# Fitting a nanobody to a Planococcaceae cytotoxin

This site on a cytotoxin from Planococcaceae mixes aromatic rings and prolines with charged side chains and exposed loop backbone. A binder must cover the greasy parts while satisfying the polar groups it takes away from water.

Target sequence: MFELEITNKFKKSYKKFHKNEQKAVSEALKLLATAPPFQPSLRTKRIEGTKSTFEATPNINIRISWEYSQTAEQTLILRNCGHHHDLLRNP

Starting nanobody (VHH): QLQLVESGGGLVQAGGSLRLSCTASGSADNLGWFRQGPGKEREFVAVIVFFLGRAFYVDSVKGRFTISRDNAKNTLYLQMNSLKSEDTAVYYCAASTVTSRGTTDYWGKGTRVTVSS

In silico complex, binder last:
């Protein structure tokens, strides 16, 4: 299972969500930590204009941006979360 | 279009070793191994993330299994040491490509590994 490094930006965005949205994000994070390259329910995409930043989709409305840590072993960096077009503006 | 062909499965005694091979017909962003034991769901075993060149493992195989690749032969390996009966499963080679449009996954047919006690 991957460790999750939670950025201040992600934490701030997460706290703004309603409780049911927070639950959707938390469920997606459990899947993401298990086998990130092979989680079809997360509909993983590489974020346009990046080589190594990815988008996970907990549900139709919510997005999570993340990347693999280049320094910490078996660790994902959680960059941000938000509603779809909010995340696109600030991934 | 990406084809994955596994080989190297067989019957082995507990404590023994086995090496699985997977030949890929092309390149992918991630290459890895999954397994499915009797009456269980398919579970992650190991992956190499191409752009990192780093390997990741499920906790139960760390220190016992080693994933590696030979880029010249387009071949992925899984060296399995200190095998336990719990490692009995069909092992599947897996590959994925990830673009801004989404992810495409590819799977091999599987190779059976049986660990006898």
């Amino acid at each position: 299972m991957f460790e999750l490094e939670i950025t201040n930006k992600f934490k701030k965005s997460y706290k703004k969500f309603h409780k049911n949205e927070q639950k959707a994000v938390s469920e997606a994070l459990k899947l993401l930590a298990t086998a990130p390259p092979f989680q079809p329910s997360l509909r993983t995409k590489r974020i346009e204009g990046t080589k190594s930043t990815f988008e996970a989709t907990p549900n139709i409305n919510i997005r999570i941006s993340w990347e693999y840590s280049q320094t910490a072993e078996q660790t994902l960096i959680l960059r941000n979360c938000g509603h779809h077009h909010d995340l696109l503006r600030n991934p | 279009q990406l084809q994955l062909v596994e080989s190297g499965g067989g019957l082995v005694q507990a404590g023994g070793s086995l090496r699985l091979s997977c030949t890929a017909s092309g390149s992918a962003d991630n290459l890895g191994w999954f397994r499915q034991g009797p009456g269980k769901e398919r579970e992650f075993v190991a992956v190499i993330v191409f752009f990192l060149g780093r390997a990741f493992y499920v906790d139960s195989v760390k220190g016992r299994f080693t994933i590696s690749r030979d880029n010249a032969k387009n071949t992925l390996y899984l060296q399995m040491n200190s095998l336990k009966s719990e490692d009995t499963a069909v092992y599947y080679c897996a590959a994925s490509t990830v673009t801004s449009r989404g992810t495409t996954d590819y799977w091999g047919k599987g190779t059976r590994v049986t660990v006898s006690s």

All structures and outcomes here are computed predictions, and none comes from an assay. Numbering is sequential along each chain, not by an antibody scheme. Mutations are always in the binder, and each candidate is made from the running best, initially the starting nanobody.

## 1. R54S

Binder R54 hydrogen-bonds to the backbone of target S69. R54S: keep or toss, binding-wise?

Prediction: Either. Binding is about the same, and the running best stays. Serine makes no stable target contact, so the lost bond seems dispensable in this design.

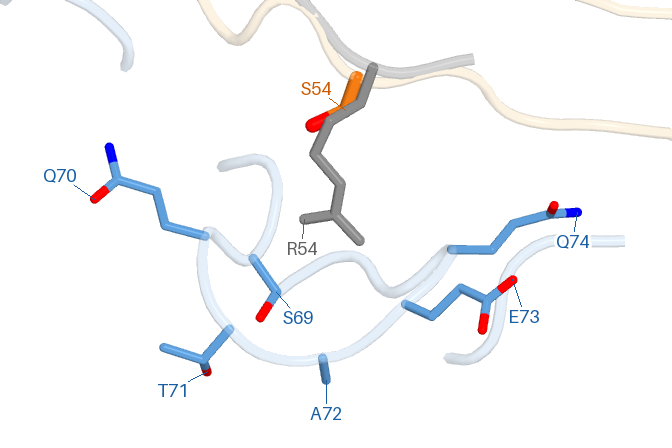
R54S near target S69 to Q74, with the old side chain gray, the new one orange and target residues blue. Only one of the repeated predictions is pictured each time, with dashes for its possible hydrogen bonds; only those that persist from model to model count as bonds in the text.

## 2. N30I and R54P

Binder N30 rests against target P37 and F38, while R54 bonds to target S69. How do N30I and R54P affect complex formation?

Prediction: It is strongly disfavoured. No reliable bound arrangement emerges, so contacts cannot tell us which mutation is responsible.

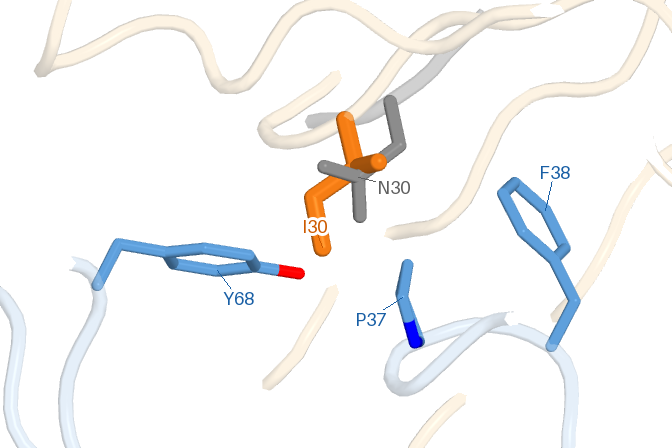
N30I beside target P37, F38 and Y68.

## 3. V47Y

Binder V47 only grazes target P37 and F38. Does V47Y compromise binding?

Prediction: It doesn't; it greatly strengthens it, and Y47 is carried forward. Tyrosine contacts target F2, A35, P37 and F38 and hydrogen-bonds to target Y68. Binder R54 and D59 also gain bonds to the backbone of target A72 and M1, respectively. The ring probably fills hydrophobic space that valine leaves empty, with its hydroxyl finding a polar partner.

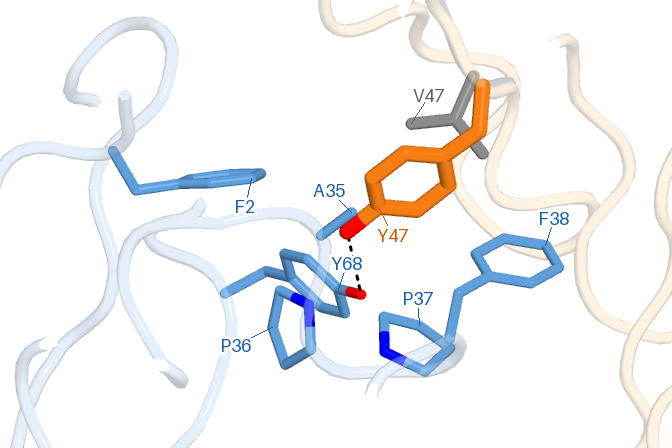
V47Y among target F2, A35, P37, F38 and Y68.

## 4. S96T

Binder S96 lies against target F38. Can the S96T variant out-bind the running best?

Prediction: Yes, it can, and it becomes the running best. Threonine touches the same ring, and its extra methyl group may make the fit snugger.

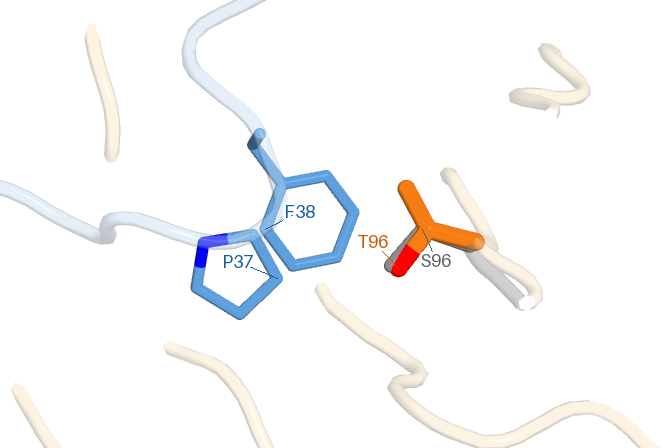
S96T beside target P37 and F38.

## 5. Y47E and R54P

Binder Y47 sits among target F2, A35, P37 and F38 and bonds to target Y68; binder R54 bonds to target S69. Is Y47E with R54P favourable or unfavourable for binding?

Prediction: Strongly unfavourable, with no dependable model of the complex. A carboxylate may suit the greasy patch poorly, and proline may distort the binder's loop, but the effects cannot be separated.

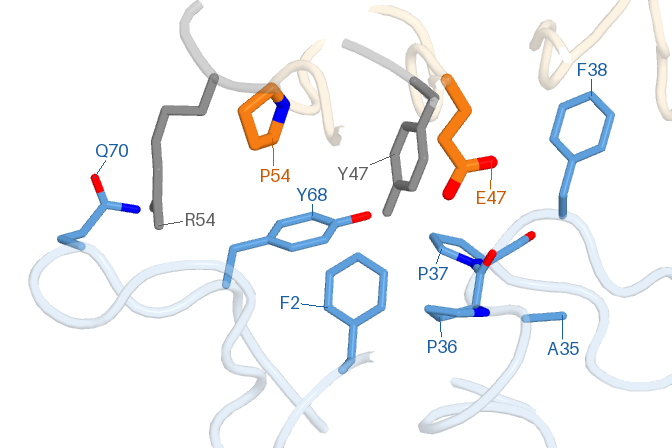
Y47E and R54P with target F2, P37, F38, Y68 and Q70.

## 6. Y47V

Binder Y47 bridges target F2, Y68 and the loop bearing F38. Does Y47V confer improved recognition of the target?

Prediction: No, recognition worsens sharply. Valine keeps target P37 and F38 but loses F2, A35 and Y68. Binder N30 also loses target F38, though R54 gains contact with target Q70. Valine appears too short to span the patch.

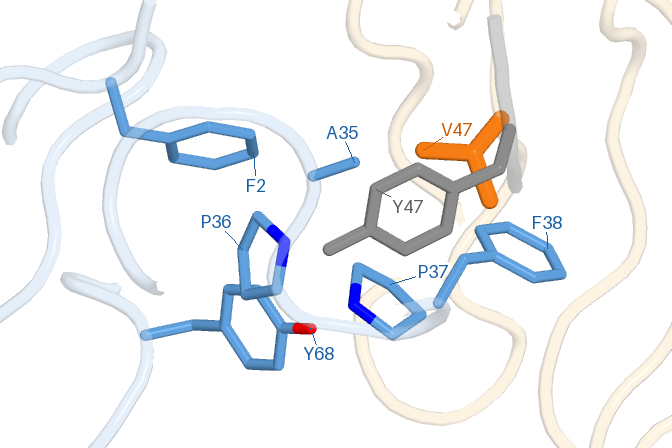
Y47V among target F2, A35, P37, F38 and Y68.

## 7. R54Q and T99Y

Binder R54 bonds to target S69, and binder T99 pairs backbone to backbone with target R46. R54Q with T99Y: keep or toss?

Prediction: Toss; binding worsens greatly. The binder cannot be placed with confidence, leaving the cause unexplained.

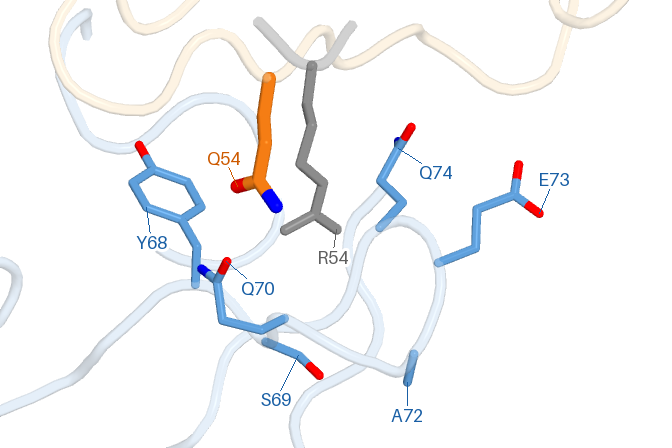
R54Q near target Y68, S69, Q70 and A72.

## 8. Y47V and F56Y

Binder Y47 spans the patch from target F2 to F38, while binder F56 touches target F2, Y68 and Q74. What do Y47V and F56Y do to complex formation?

Prediction: It is strongly disfavoured. V47 retains only target F38, while Y56 keeps target F2 and Q74 but loses Y68. Y47V alone already carries a large predicted cost, so F56Y cannot be judged separately.

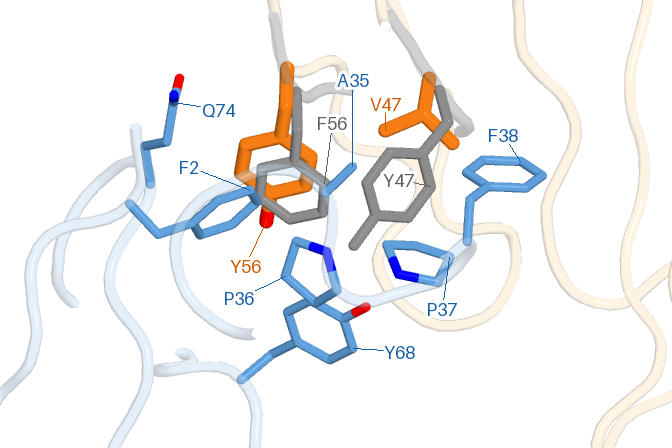
Y47V and F56Y with target F2, F38, Y68 and Q74.

## 9. N30I

Binder N30 meets target P37 and F38. Does N30I alone compromise binding?

Prediction: Yes, severely. Isoleucine touches the same residues. Binder T103 trades a hydrogen bond to target T44 for packing, and binder D29 gains a salt bridge with target R46. These mixed shifts do not explain so large a loss; asparagine's shape or polarity may support the binder's loop.

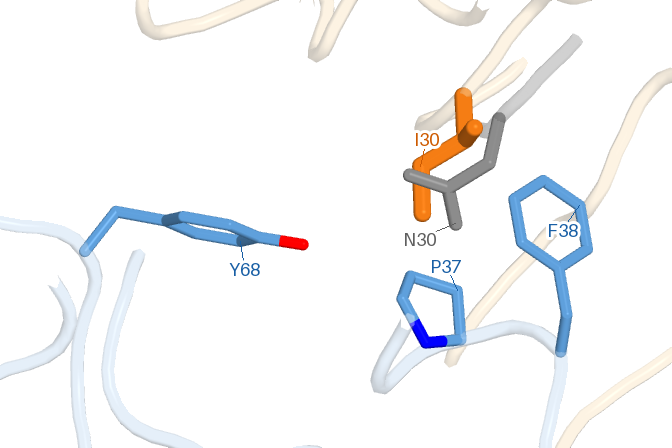
N30I beside target P37, F38 and Y68.

## 10. G32V and F56M

Binder G32 just brushes target F38, and binder F56 contacts target F2, Y68 and Q74. Can a variant with G32V and F56M out-bind the running best?

Prediction: No, it falls far short, with no trustworthy placement on the target. Valine might crowd target F38, or flexible methionine might replace a flat ring poorly; neither mutation is tested alone.

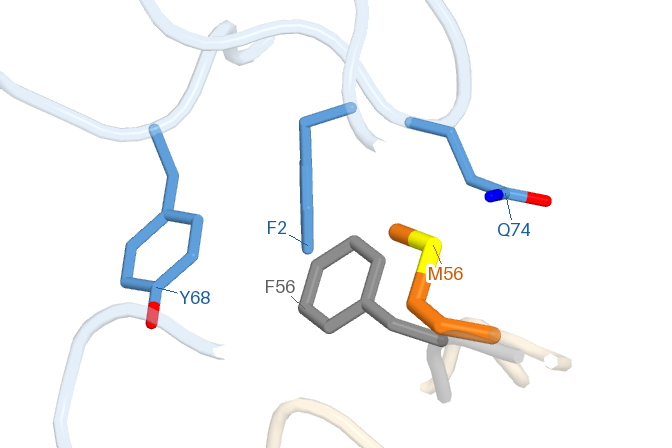
F56M beside target F2, Y68 and Q74.

## 11. S100L and G102N

Binder S100 touches target E48, while binder G102 skims target T44 and K45. Is S100L with G102N favourable or unfavourable for binding?

Prediction: Strongly unfavourable. The L100 backbone bonds to target K45, and N102 grazes target R43. Binder T99 loses its backbone pairing with target R46, and binder V98 loses target T44 and F54. The binder's loop seems to slip out of alignment, and either mutation could be the cause.

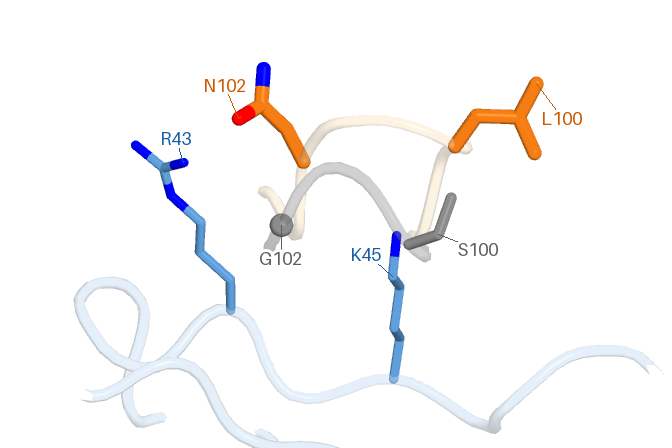
S100L and G102N near target R43 and K45, with the old binder laid onto the new pose.

## 12. G53S and D105Y

Neither G53 nor D105 of the binder contacts the target consistently. Do G53S and D105Y improve recognition?

Prediction: Yes, recognition improves, and both are carried forward. Y105 reaches target F38 and P40, while S53 makes no lasting contact. The added ring packing is the likelier reason, although no candidate isolates it.

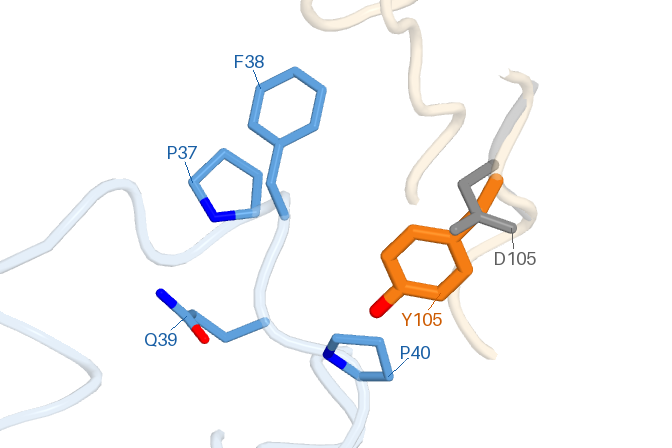
D105Y beside target P37, F38, Q39 and P40.

## 13. F51L and R54Y

Binder F51 leans on target S52 and F54, and binder R54 bonds to the backbone of target S69 and A72. F51L with R54Y: keep or toss?

Prediction: Toss; binding worsens greatly. L51 has no stable target contact. Y54 keeps the bond to target S69 and touches target E73, but the A72 bond disappears. Binder F44 also loses target T34. Either mutation may contribute.

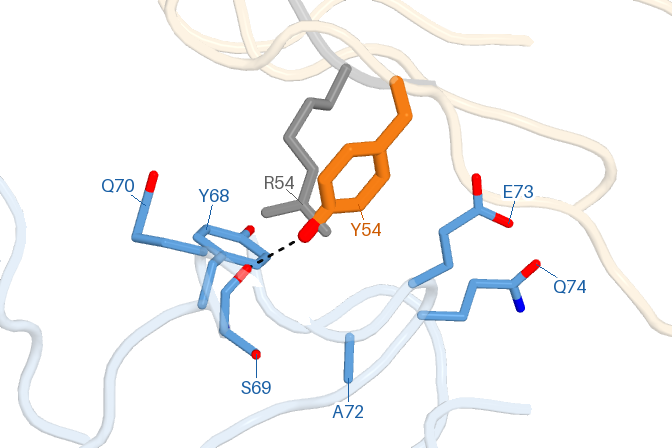
R54Y near target S69, A72 and E73.

## 14. F51E and V98I

Binder F51 contacts target S52 and F54, while binder V98 lies along target T44, K45, R46 and F54. How do F51E and V98I affect complex formation?

Prediction: It is favoured, and both mutations join the running best. I98 keeps valine's contacts, adds target P37 and makes a backbone hydrogen bond to target R46, which also gains a salt bridge with binder D29. E51 merely brushes target K51. Isoleucine's extra reach may outweigh the lost ring, but the credit belongs to the pair.

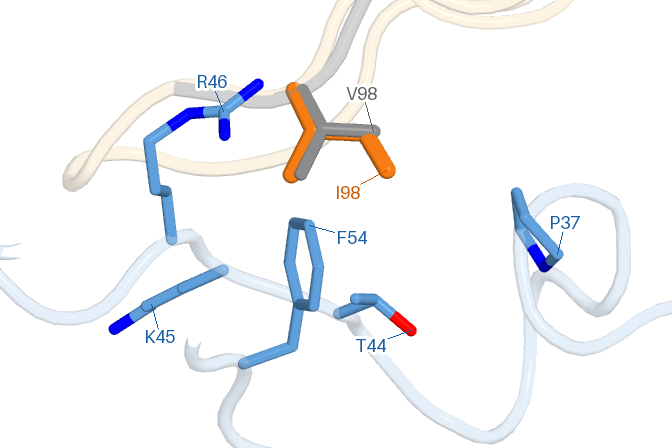
V98I among target P37, T44, K45, R46 and F54.

## 15. R54I

Binder R54 still bonds to the backbone of target S69 and A72. Does R54I compromise binding?

Prediction: Yes, binding is compromised. Isoleucine loses both bonds and only skims target Y68 and S69. Since serine is tolerated in candidate 1, arginine may matter more once it also reaches target A72, or a branched, greasy side chain may suit this polar spot poorly.

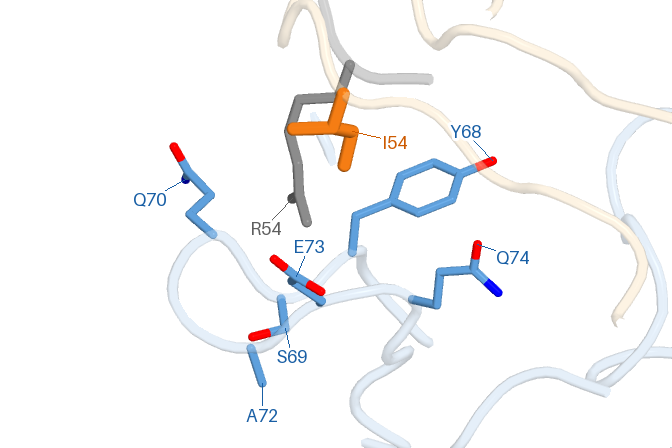
R54I near target Y68, S69 and A72.

## 16. D29Y

Binder D29 forms a salt bridge with target R46. Can the D29Y variant out-bind the running best?

Prediction: No, it falls far short. Tyrosine makes only glancing contact with target R46, and losing the charge pairing is the likely reason.

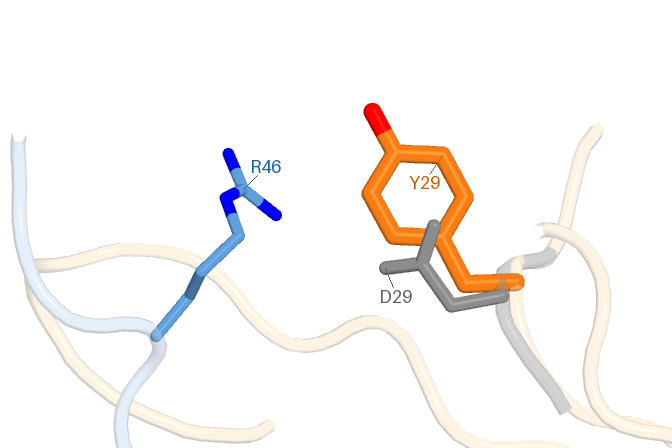
D29Y beside target R46.

## 17. Y47V and T103A

Binder Y47 engages target F2, A35, P37, F38 and Y68, and binder T103 bonds to the backbone of target T44. Is Y47V with T103A favourable or unfavourable for binding?

Prediction: Strongly unfavourable. V47 touches only target F38, while A103 bonds to target T44 through its own backbone. Binder F44, F56 and D59 lose target T34, Y68 and M1, respectively. Given candidate 6, losing the tyrosine probably suffices, and the effect of T103A is unresolved.

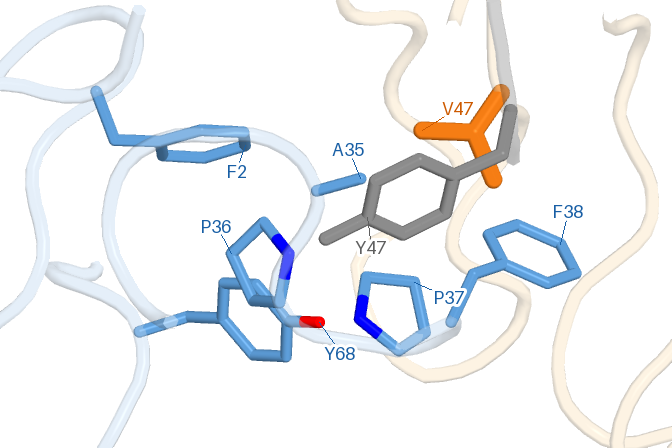
Y47V among target F2, A35, P37, F38 and Y68.

## What this target wants

The overall best is candidate 14, which carries V47Y, F51E, G53S, S96T, V98I and D105Y and is predicted to bind far better than the start.

Final sequence: QLQLVESGGGLVQAGGSLRLSCTASGSADNLGWFRQGPGKEREFVAYIVFELSRAFYVDSVKGRFTISRDNAKNTLYLQMNSLKSEDTAVYYCAATTITSRGTTYYWGKGTRVTVSS

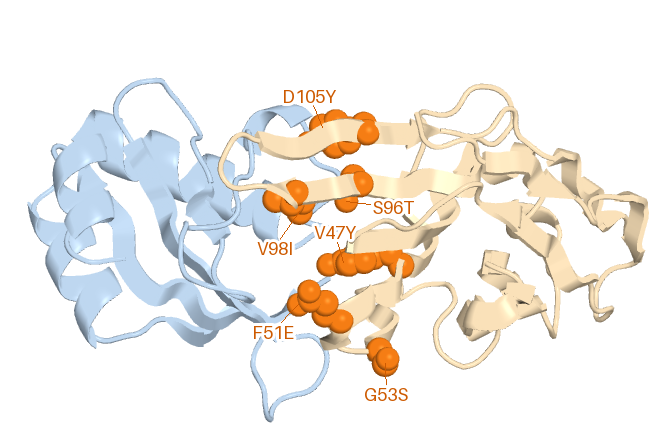
The final complex, with the target pale blue, the binder pale orange and side chains that differ from the start as orange spheres.

Above all, the predictions favour tyrosine at binder position 47, where it spans target F2, A35, P37 and F38 and bonds to target Y68. They also favour surrounding target F38, here with binder N30, F34, A94, T96 and Y105, while binder F56 covers target F2 and Y68.

Around target R46, the favoured arrangement is an acidic side chain at binder position 29, a branched hydrophobic one at 98 and backbone pairing at 99. At binder position 54, arginine supplies hydrogen bonds to exposed target backbone. Support for I98 and Y105 is less direct, since each arrives with a second mutation.

The predictions argue against valine at binder position 47, isoleucine at 30 or 54, and tyrosine at 29. Paired mutations also suggest caution with proline at 54 and extra bulk at 32, 99, 100 or 102. Larger side chains seem to help where they reach uncovered hydrophobic surface and leave the polar contacts intact.